The target is a protein containing a TetR-type helix-turn-helix domain. Its site lies toward the C-terminus, where largely hydrophobic helices are bordered by loops and a few charged side chains.

Target sequence: MTDSPRGAARTEAIMRATLELGAEIGYAKLSIEAIAARAGAGKHTVYRRWPSKGALLMDSLLHLHRSSLDYPDTGDIVADLRTQIHAAVDLLGNPPFGPLYRALIGEAQHDPALAEALNERFIAPQTEMTLARLRTARDQGLLSPSLDLDLAMAVLSGPLYFRFLITREPLTHEYVDRLLQSLFDGMGAR

Starting binder, a 66-residue miniprotein: DFDFDRDFDDDNFFDDFLDFADYVRRRYSPEIAEIITGAALYAAMTGNFRRFLRLFASRGFRRFFR

Backbone model:
Amino acid sequence: MTDSPRGAARTEAIMRATLELGAEIGYAKLSIEAIAARAGAGKHTVYRRWPSKGALLMDSLLHLHRSSLDYPDTGDIVADLRTQIHAAVDLLGNPPFGPLYRALIGEAQHDPALAEALNERFIAPQTEMTLARLRTARDQGLLSPSLDLDLAMAVLSGPLYFRFLITREPLTHEYVDRLLQSLFDGMGAR
Amino acid sequence: DFDFDRDFDDDNFFDDFLDFADYVRRRYSPEIAEIITGAALYAAMTGNFRRFLRLFASRGFRRFFR
């Protein structure tokens, strides 16, 4: 679980090189060899930890953006979700995260093990975190006791992914606020 | 028109999803159609397409969109 201090610094350097080089040349041209060279690391050191560039990219995105994914819990579920989703669209809508995450999703379509890992390590935990917050708000009387949380997730998350992956229309805070208004005005205790 | 009483298959949703997407494109403003379509696709990919379409056909849907 925990690297030694020297191993942690090396791991950090490799992941930073991955995002920097990915931003410079794009996912398609990215290679383990180029990443290792940029990081000042041996190729075998990288392969020992990550079986593919997709796996390395996934770890790099999740690790180096972890603070942007560590959302506040102030007890105000509307404000907390707004902060969470605003932060999410800032990541999705901007380099280096957005384009590289989109490329990772594309790679996952050709790599079932990567797809499973991406779901287990990122998508499912993020979904469960949001569902747990919505469930807590419902228990506190802030949301309708009859709220179907799976369908609420579809209404909240679906349009964002549709823009991100399909239409490529801008992911804006205004769009998020409209989605949240629909959720809490239509599904809330208010 | 779209048949909401169709026997939808959550494991083989793609053609039904395309029919639904076309239905909403013709009925709603571009932005609202995009929101409905995105929600429907997410529901379909998470095994909730049939449940989403029942919600959409009910009065509850009207509360979420203008």
């Amino acid at each position: 679980m925990t690297d030694s201090p020297r191993g942690a610094a090396r791991t950090e350097a490799i992941m930073r090189a991955t995002l920097e080089l990915g931003a410079e040349i794009g996912y398609a041209k990215l290679s383990i060899e180029a990443i290792a060279a940029r990081a000042g690391a041996g190729k075998h050191t990288v392969y020992r930890r990550w079986p593919s560039k997709g796996a390395l990219l996934m770890d790099s995105l999740l690790h180096l953006h972890r603070s942007s994914l560590d959302y506040p819990d102030t007890g105000d579920i509307v404000a907390d979700l707004r902060t969470q989703i605003h932060a999410a669209v800032d990541l999705l809508g901007n380099p280096p995260f957005g384009p590289l995450y989109r490329a990772l999703i594309g790679e996952a379509q050709h790599d079932p093990a990567l797809a499973e890992a991406l779901n287990e390590r990122f998508i499912a935990p993020q979904t469960e975190m949001t569902l747990a917050r919505l469930r807590t708000a419902r228990d506190q009387g802030l949301l309708s006791p009859s709220l179907d949380l799976d369908l609420a997730m579809a209404v909240l998350s679906g349009p964002l992914y549709f823009r991100f992956l399909i239409t490529r229309e801008p992911l804006t805070h205004e769009y998020v606020d409209r989605l949240l208004q629909s959720l809490f005005d239509g599904m809330g205790a208010r | 028109d779209f048949d909401f009483d169709r026997d939808f298959d959550d494991d083989n949703f793609f053609d039904d999803f395309l029919d639904f997407a076309d239905y909403v494109r013709r009925r709603y403003s571009p932005e609202i159609a995009e929101i409905i379509t995105g929600a429907a696709l997410y529901a379909a990919m998470t095994g909730n397409f049939r449940r989403f379409l029942r919600l959409f056909a009910s009065r509850g849907f009207r509360r979420f969109f203008r």

All structures were predicted, and every effect on binding was judged from those models rather than measured. Each round made one or more swaps in the binder and was compared with the running best. At the start, the binder's second helix lay across the site, with help from its third helix and C-terminal tail.

Round 1 made the swap L41W in the second helix, and the modelled interaction got stronger. Leucine had rested against only the target's F162, whereas tryptophan reached Y161 too. Its broad ring probably covered this aromatic patch more fully. The binder's F52 also picked up the target's L151, and W41 was carried forward.

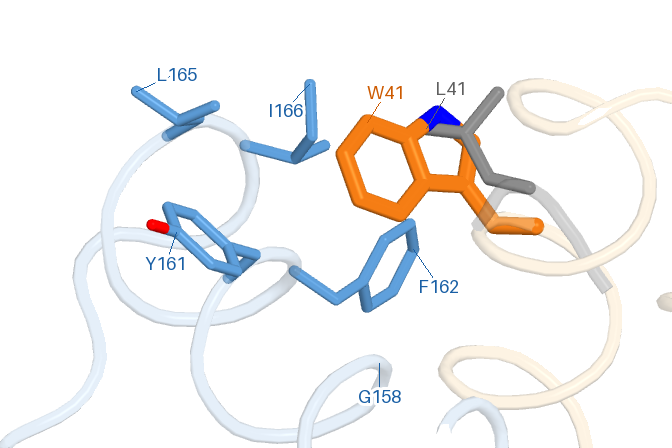
L41W near the target's Y161, F162 and I166, with the old side chain gray, the new one orange and target residues blue. Only one of the repeated predictions is pictured each time, with dashes for its possible hydrogen bonds; the description keeps to bonds found in a majority of the models.

Round 2 combined G38R, Y42R and F65D, which were predicted to be severely damaging. The binder could no longer be placed reliably. Its G38 had sat close over the target's G158, P159 and F162, and its Y42 had covered M153, A154, S157 and G158. Long, charged arginines plausibly suited neither snug, uncharged spot, although the tail swap, at a position then without a stable contact, could also have contributed.

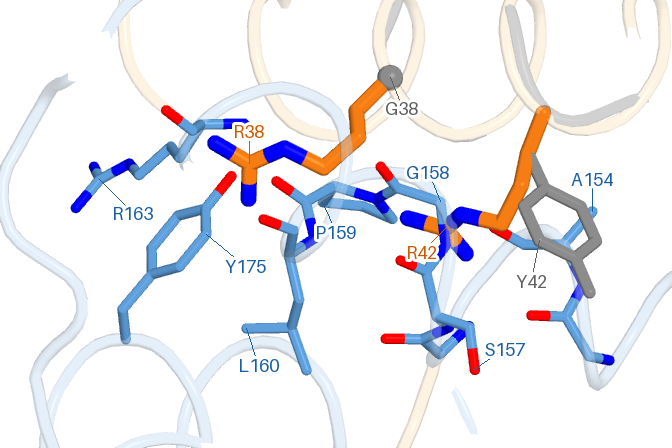
G38R and Y42R laid onto the earlier design's pose, near the target's A154, S157, G158 and P159.

With E34L and F61Y in round 3, the modelled interaction became much weaker. The binder's E34 had formed a salt bridge with the target's R163, while leucine merely grazed F162. In the tail, tyrosine kept the target's M187 but lost V155. The binder also moved, and its F52 and F64 lost contacts. Removing the charge pair was a likely cost, though it could not be separated from the added hydroxyl.

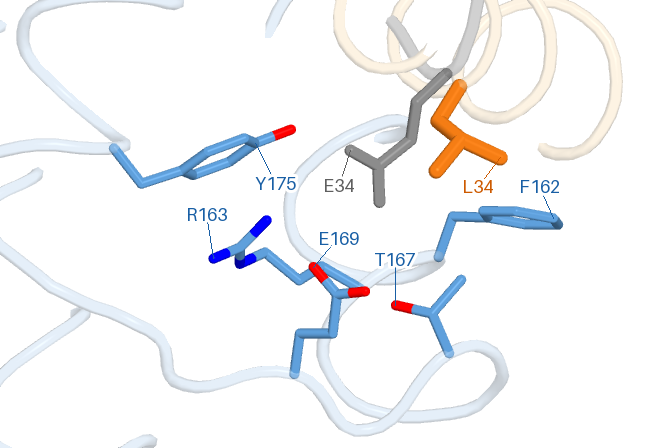
E34L beside the target's F162, R163 and Y175.

Round 4 paired E34D with A39L, also predicted to be highly damaging. No dependable binding arrangement emerged. Aspartate kept the binder's negative charge but may have been too short to reach the target's R163, and leucine may have crowded V155, where alanine had fitted. Either could account for the result.

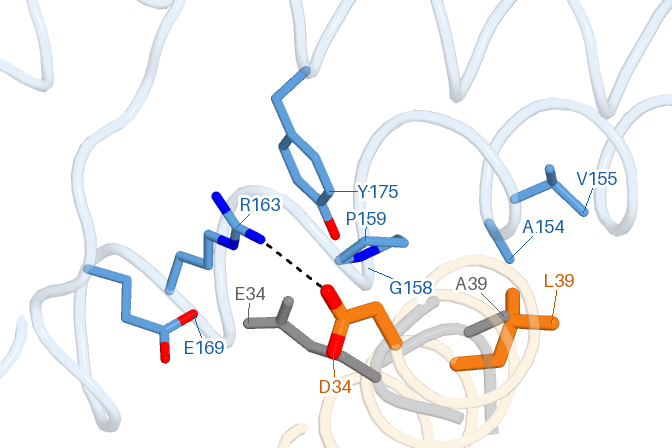
E34D and A39L with the target's V155, P159 and R163.

E34L, A43P and R51M made up round 5, and the modelled interaction weakened sharply. The complex was too uncertain to show new contacts. The swaps removed the partners of the target's R163 and of its acidic pair, D148 and D150. They also put proline, which disrupts helical hydrogen bonding, into the binder's second helix near the target's A154.

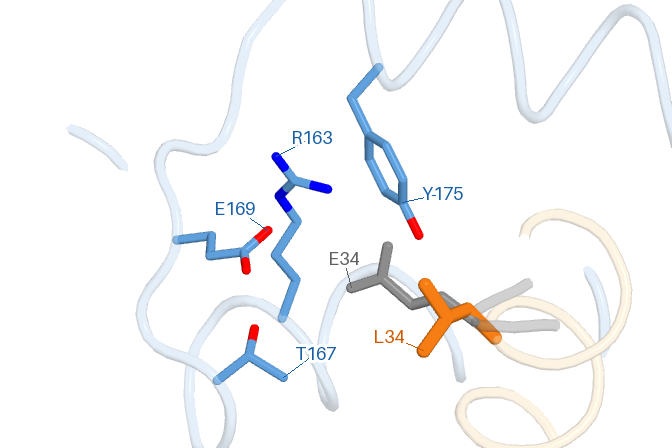
E34L with the target's R163, T167 and Y175.

In round 6, N48D in the third helix was predicted to be tolerated, with essentially no change. Asparagine had only brushed the target's D150, and aspartate made no lasting contact, so there was apparently little to lose. The running best kept N48.

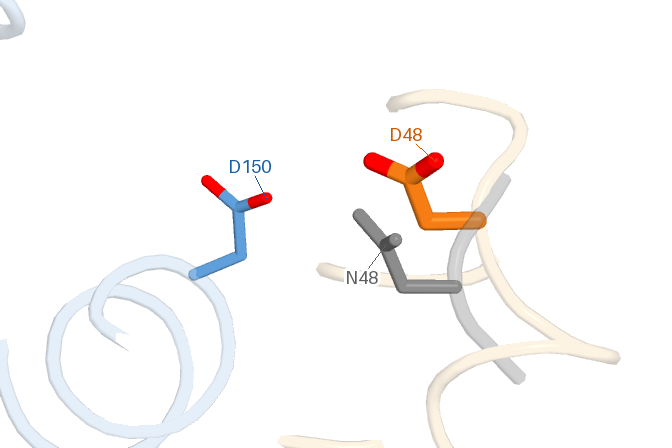
N48D next to the target's D150.

Round 7 introduced R51K and F64I, together predicted to be advantageous. Lysine preserved the salt bridges to the target's D148 and D150 and also lay against L151. In the tail, isoleucine exchanged phenylalanine's contact with the target's S182 for one with M187, while keeping G186. Extra hydrophobic contact at either place may have helped, and both swaps were carried forward.

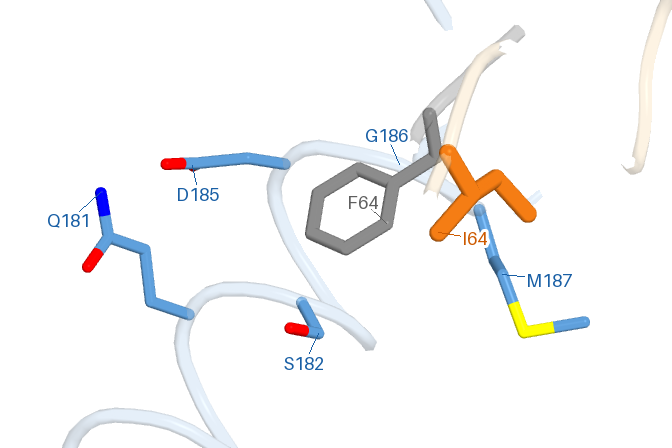
F64I near the target's S182, G186 and M187.

G38S stood alone in round 8 and left the modelled interaction far weaker. Serine pressed against the target's P159 and F162, which glycine had only skimmed, while the binder's T37 lost its hold on F162. In this version of the binder, even a small side chain may have disturbed how the helix sat.

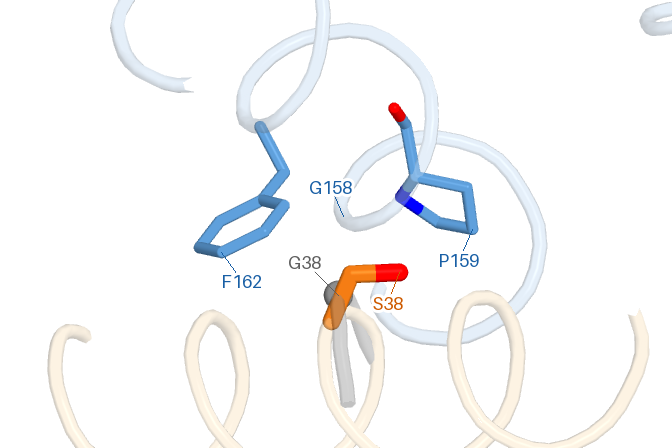
G38S beside the target's G158, P159 and F162.

Round 9 tried I32Q with W41I, and the prediction was heavy damage. Glutamine lost only a faint contact with the target's R178. Isoleucine, however, retained just F162 from the Y161, F162 and I166 patch that tryptophan had come to cover. New contacts from the binder's E34 and I35 did not compensate. Given round 1, the missing ring was the likelier cause.

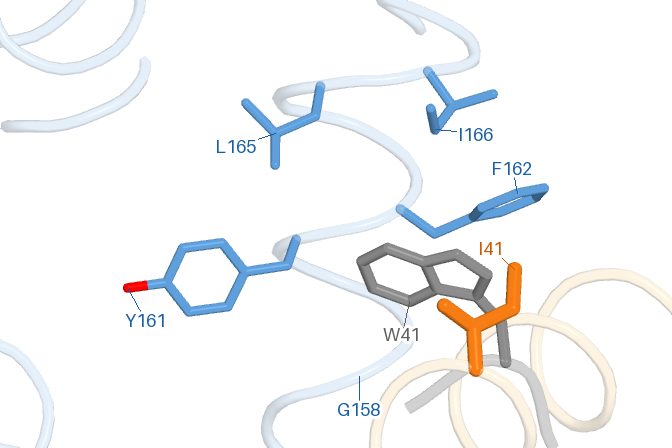
W41I against the target's Y161, F162 and I166.

After W41D and Y42I in round 10, the modelled interaction was much weaker. The model found no credible placement for the binder. Its two aromatic rings had together covered target residues from M153 to I166. An acid facing that nonpolar surface and a smaller, branched neighbor probably made poor substitutes, though their separate costs were unknown.

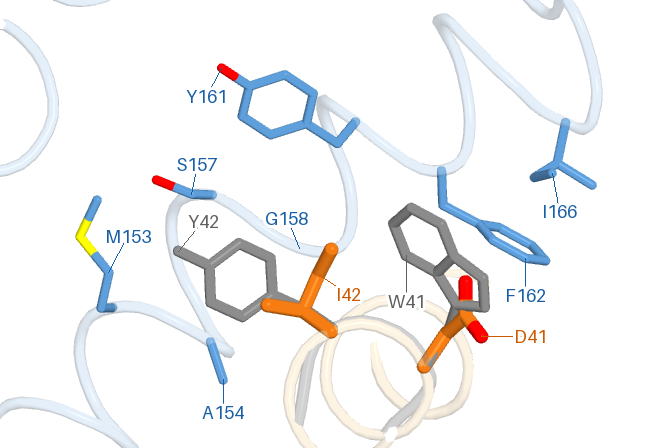
W41D and Y42I laid onto the earlier design's pose, near the target's A154, G158, Y161 and F162.

Round 11 brought I36V and T37I, and the modelled interaction grew stronger. Valine lightly touched the target's M187, where isoleucine had made no consistent contact. At binder position 37, isoleucine met the target's F162 as threonine had, but with an entirely nonpolar side chain. The binder also settled differently, bringing its E34 against the target's Y175. The gain could have come from either swap or their joint effect on placement, and both entered the running best.

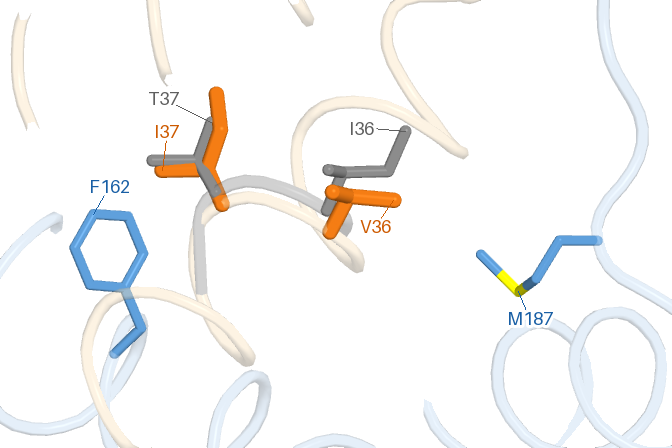
I36V and T37I with the target's M187 and F162.

Round 12 combined G38S, A39G and K51R, which were predicted to be tolerated, leaving the design about level. Serine again met the target's P159 and F162, glycine loosened the contact with V155, and arginine kept both salt bridges. The binder's I37 lost the target's F162, but its R27, I32 and F52 gained contacts with R190, M187 and A154, respectively. The cost of serine evidently depended on the surrounding sequence. None of these swaps was retained in this round.

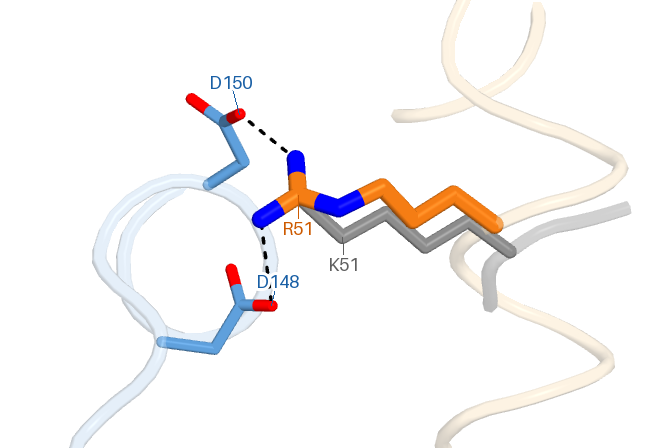
K51R facing the target's D148 and D150.

G38N and K51F, in round 13, were predicted to be very damaging. The binder's location became uncertain. Asparagine may have been too bulky for the gap over the target's G158 and P159, and phenylalanine could not pair with D148 and D150 as lysine had.

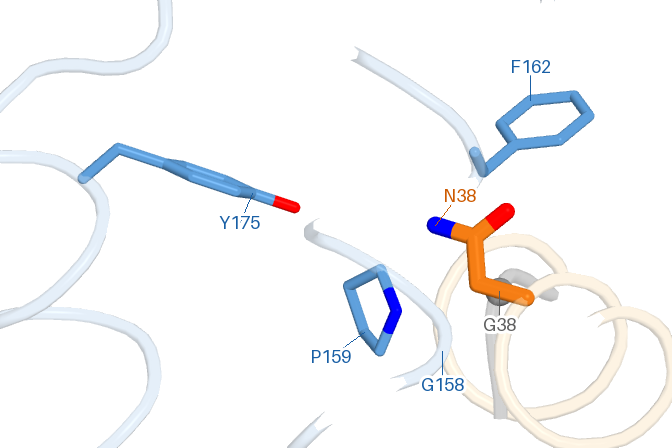
G38N near the target's G158, P159 and F162.

Round 14 changed only V36L, and the modelled interaction weakened. Valine's light touch on the target's M187 disappeared, and the binder's E31 lost its close fit against R178. The larger side chain may have altered the helix's seating, but these small differences did not fully explain the decline.

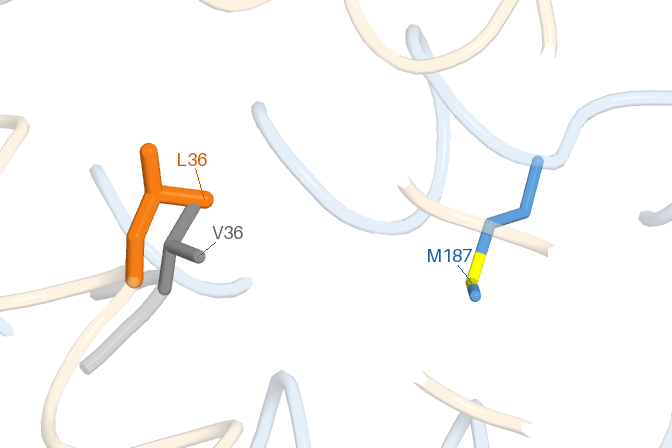
V36L near the target's M187.

In round 15, Y28D made no appreciable difference to the modelled interaction. Tyrosine, in the loop before the binder's second helix, had contacted the target's A189 and made a backbone hydrogen bond to R190. Aspartate kept neither, and the binder's E31 eased away from the target's R178. These peripheral contacts seemed dispensable, though Y28 stayed in the running best.

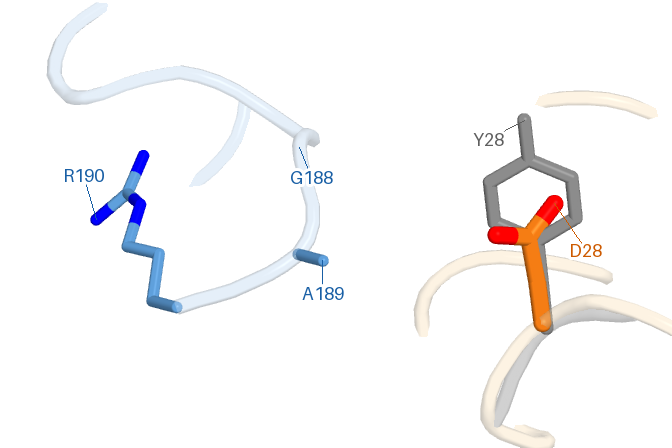
Y28D beside the target's G188, A189 and R190.

Round 16 paired E31D with L55V and was predicted to be tolerated, without a gain. Aspartate still touched the target's R178 but lost the salt bridge, valine maintained leucine's contact with L151, and the binder's F61 gained the target's L183. The bridge was either of modest value or offset by the other changes. Neither swap was kept.

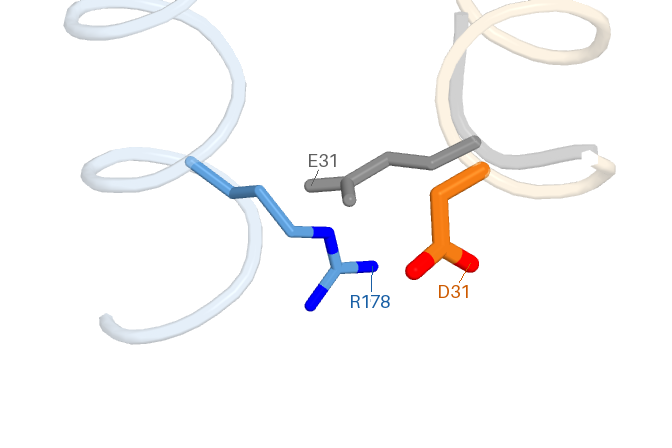
E31D next to the target's R178.

With I35K, K51D and F65Y in round 17, the modelled interaction fell off steeply. Lysine at binder position 35 kept the target's L179 but lost M187, and aspartate at 51 replaced two salt bridges with a like charge near the target's D148. The binder's F65 had by now settled among the target's L143, L147, A152, V155, L156, L183 and F184, with a backbone hydrogen bond to S144. Tyrosine only grazed V155, perhaps because its hydroxyl was unwelcome in that oily pocket. The binder's E31, E34 and A39 lost contacts too, and no single swap could be blamed.

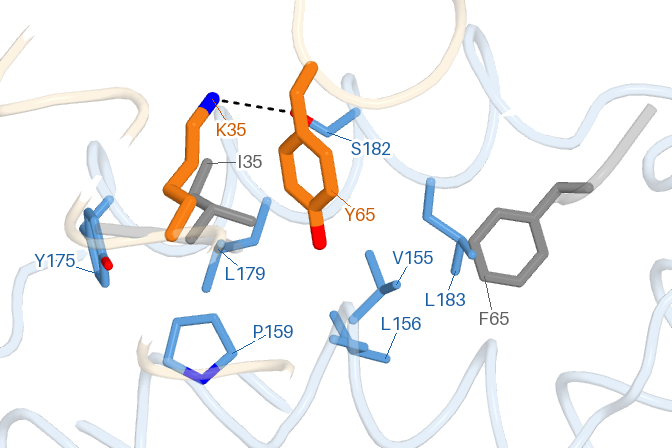
I35K and F65Y with the target's V155, L156, L179 and L183.

Round 18 applied G38S, A40F and K51R, a combination predicted to be advantageous. Serine fitted against the target's G158, P159 and F162, and arginine preserved the bridges to D148 and D150. The binder's R27, I32 and I35 gained contacts with the target's R190, M187 and V155, respectively, while its E34, I37 and Y42 each gave up some contact. Like the alanine before it, F40 had no stable contact with the target, so any contribution was presumably indirect. This variant differed from round 12 only in having A39 and F40, pointing to one or both as the source of its edge. All three swaps were kept.

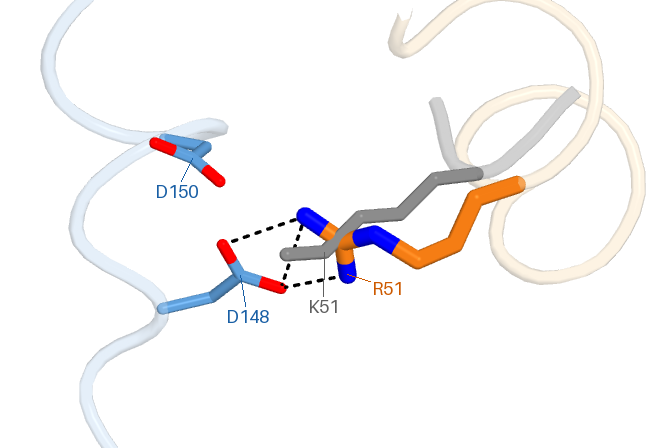
K51R with the target's D148 and D150.

That design was the best overall, with a confidently modelled interface and a predicted interaction far stronger than at the start. It carried I36V, T37I, G38S, A40F, L41W and F64I, with position 51 back at arginine.

Final binder sequence: DFDFDRDFDDDNFFDDFLDFADYVRRRYSPEIAEIVISAFWYAAMTGNFRRFLRLFASRGFRRIFR

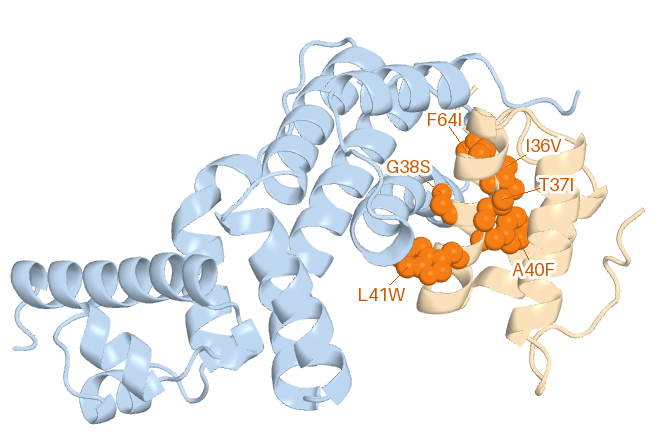
The whole final complex, with the target pale blue, the binder pale orange and side chains that differ from the start as orange spheres.

For this target, the predictions favored a helix presenting a hydrophobic face, anchored by a charge pair on either side. The clearest preference was for tryptophan at binder position 41, over the target's Y161, F162, L165 and I166. The best model also placed the binder's Y42 over the target's A154, S157 and G158, its I35 against V155, L179 and M187, and its F65 in the pocket around L147, L156 and F184, although these positions were never changed alone. Binder positions 38 and 39 appeared to need small side chains, with serine at 38 suiting only some backgrounds, and valine was preferred to leucine at 36.

Among the charges, the predictions favored glutamate at binder position 34 for the target's R163, and arginine or lysine at 51 for D148 and D150. Binder positions 28, 31, 48 and 55 were more forgiving. On the evidence of mostly combined swaps, the changes to avoid were charges on the hydrophobic face, bulk at 38 or 39, proline within the contact helix, a hydroxyl on the ring at 65, and loss of either charged anchor.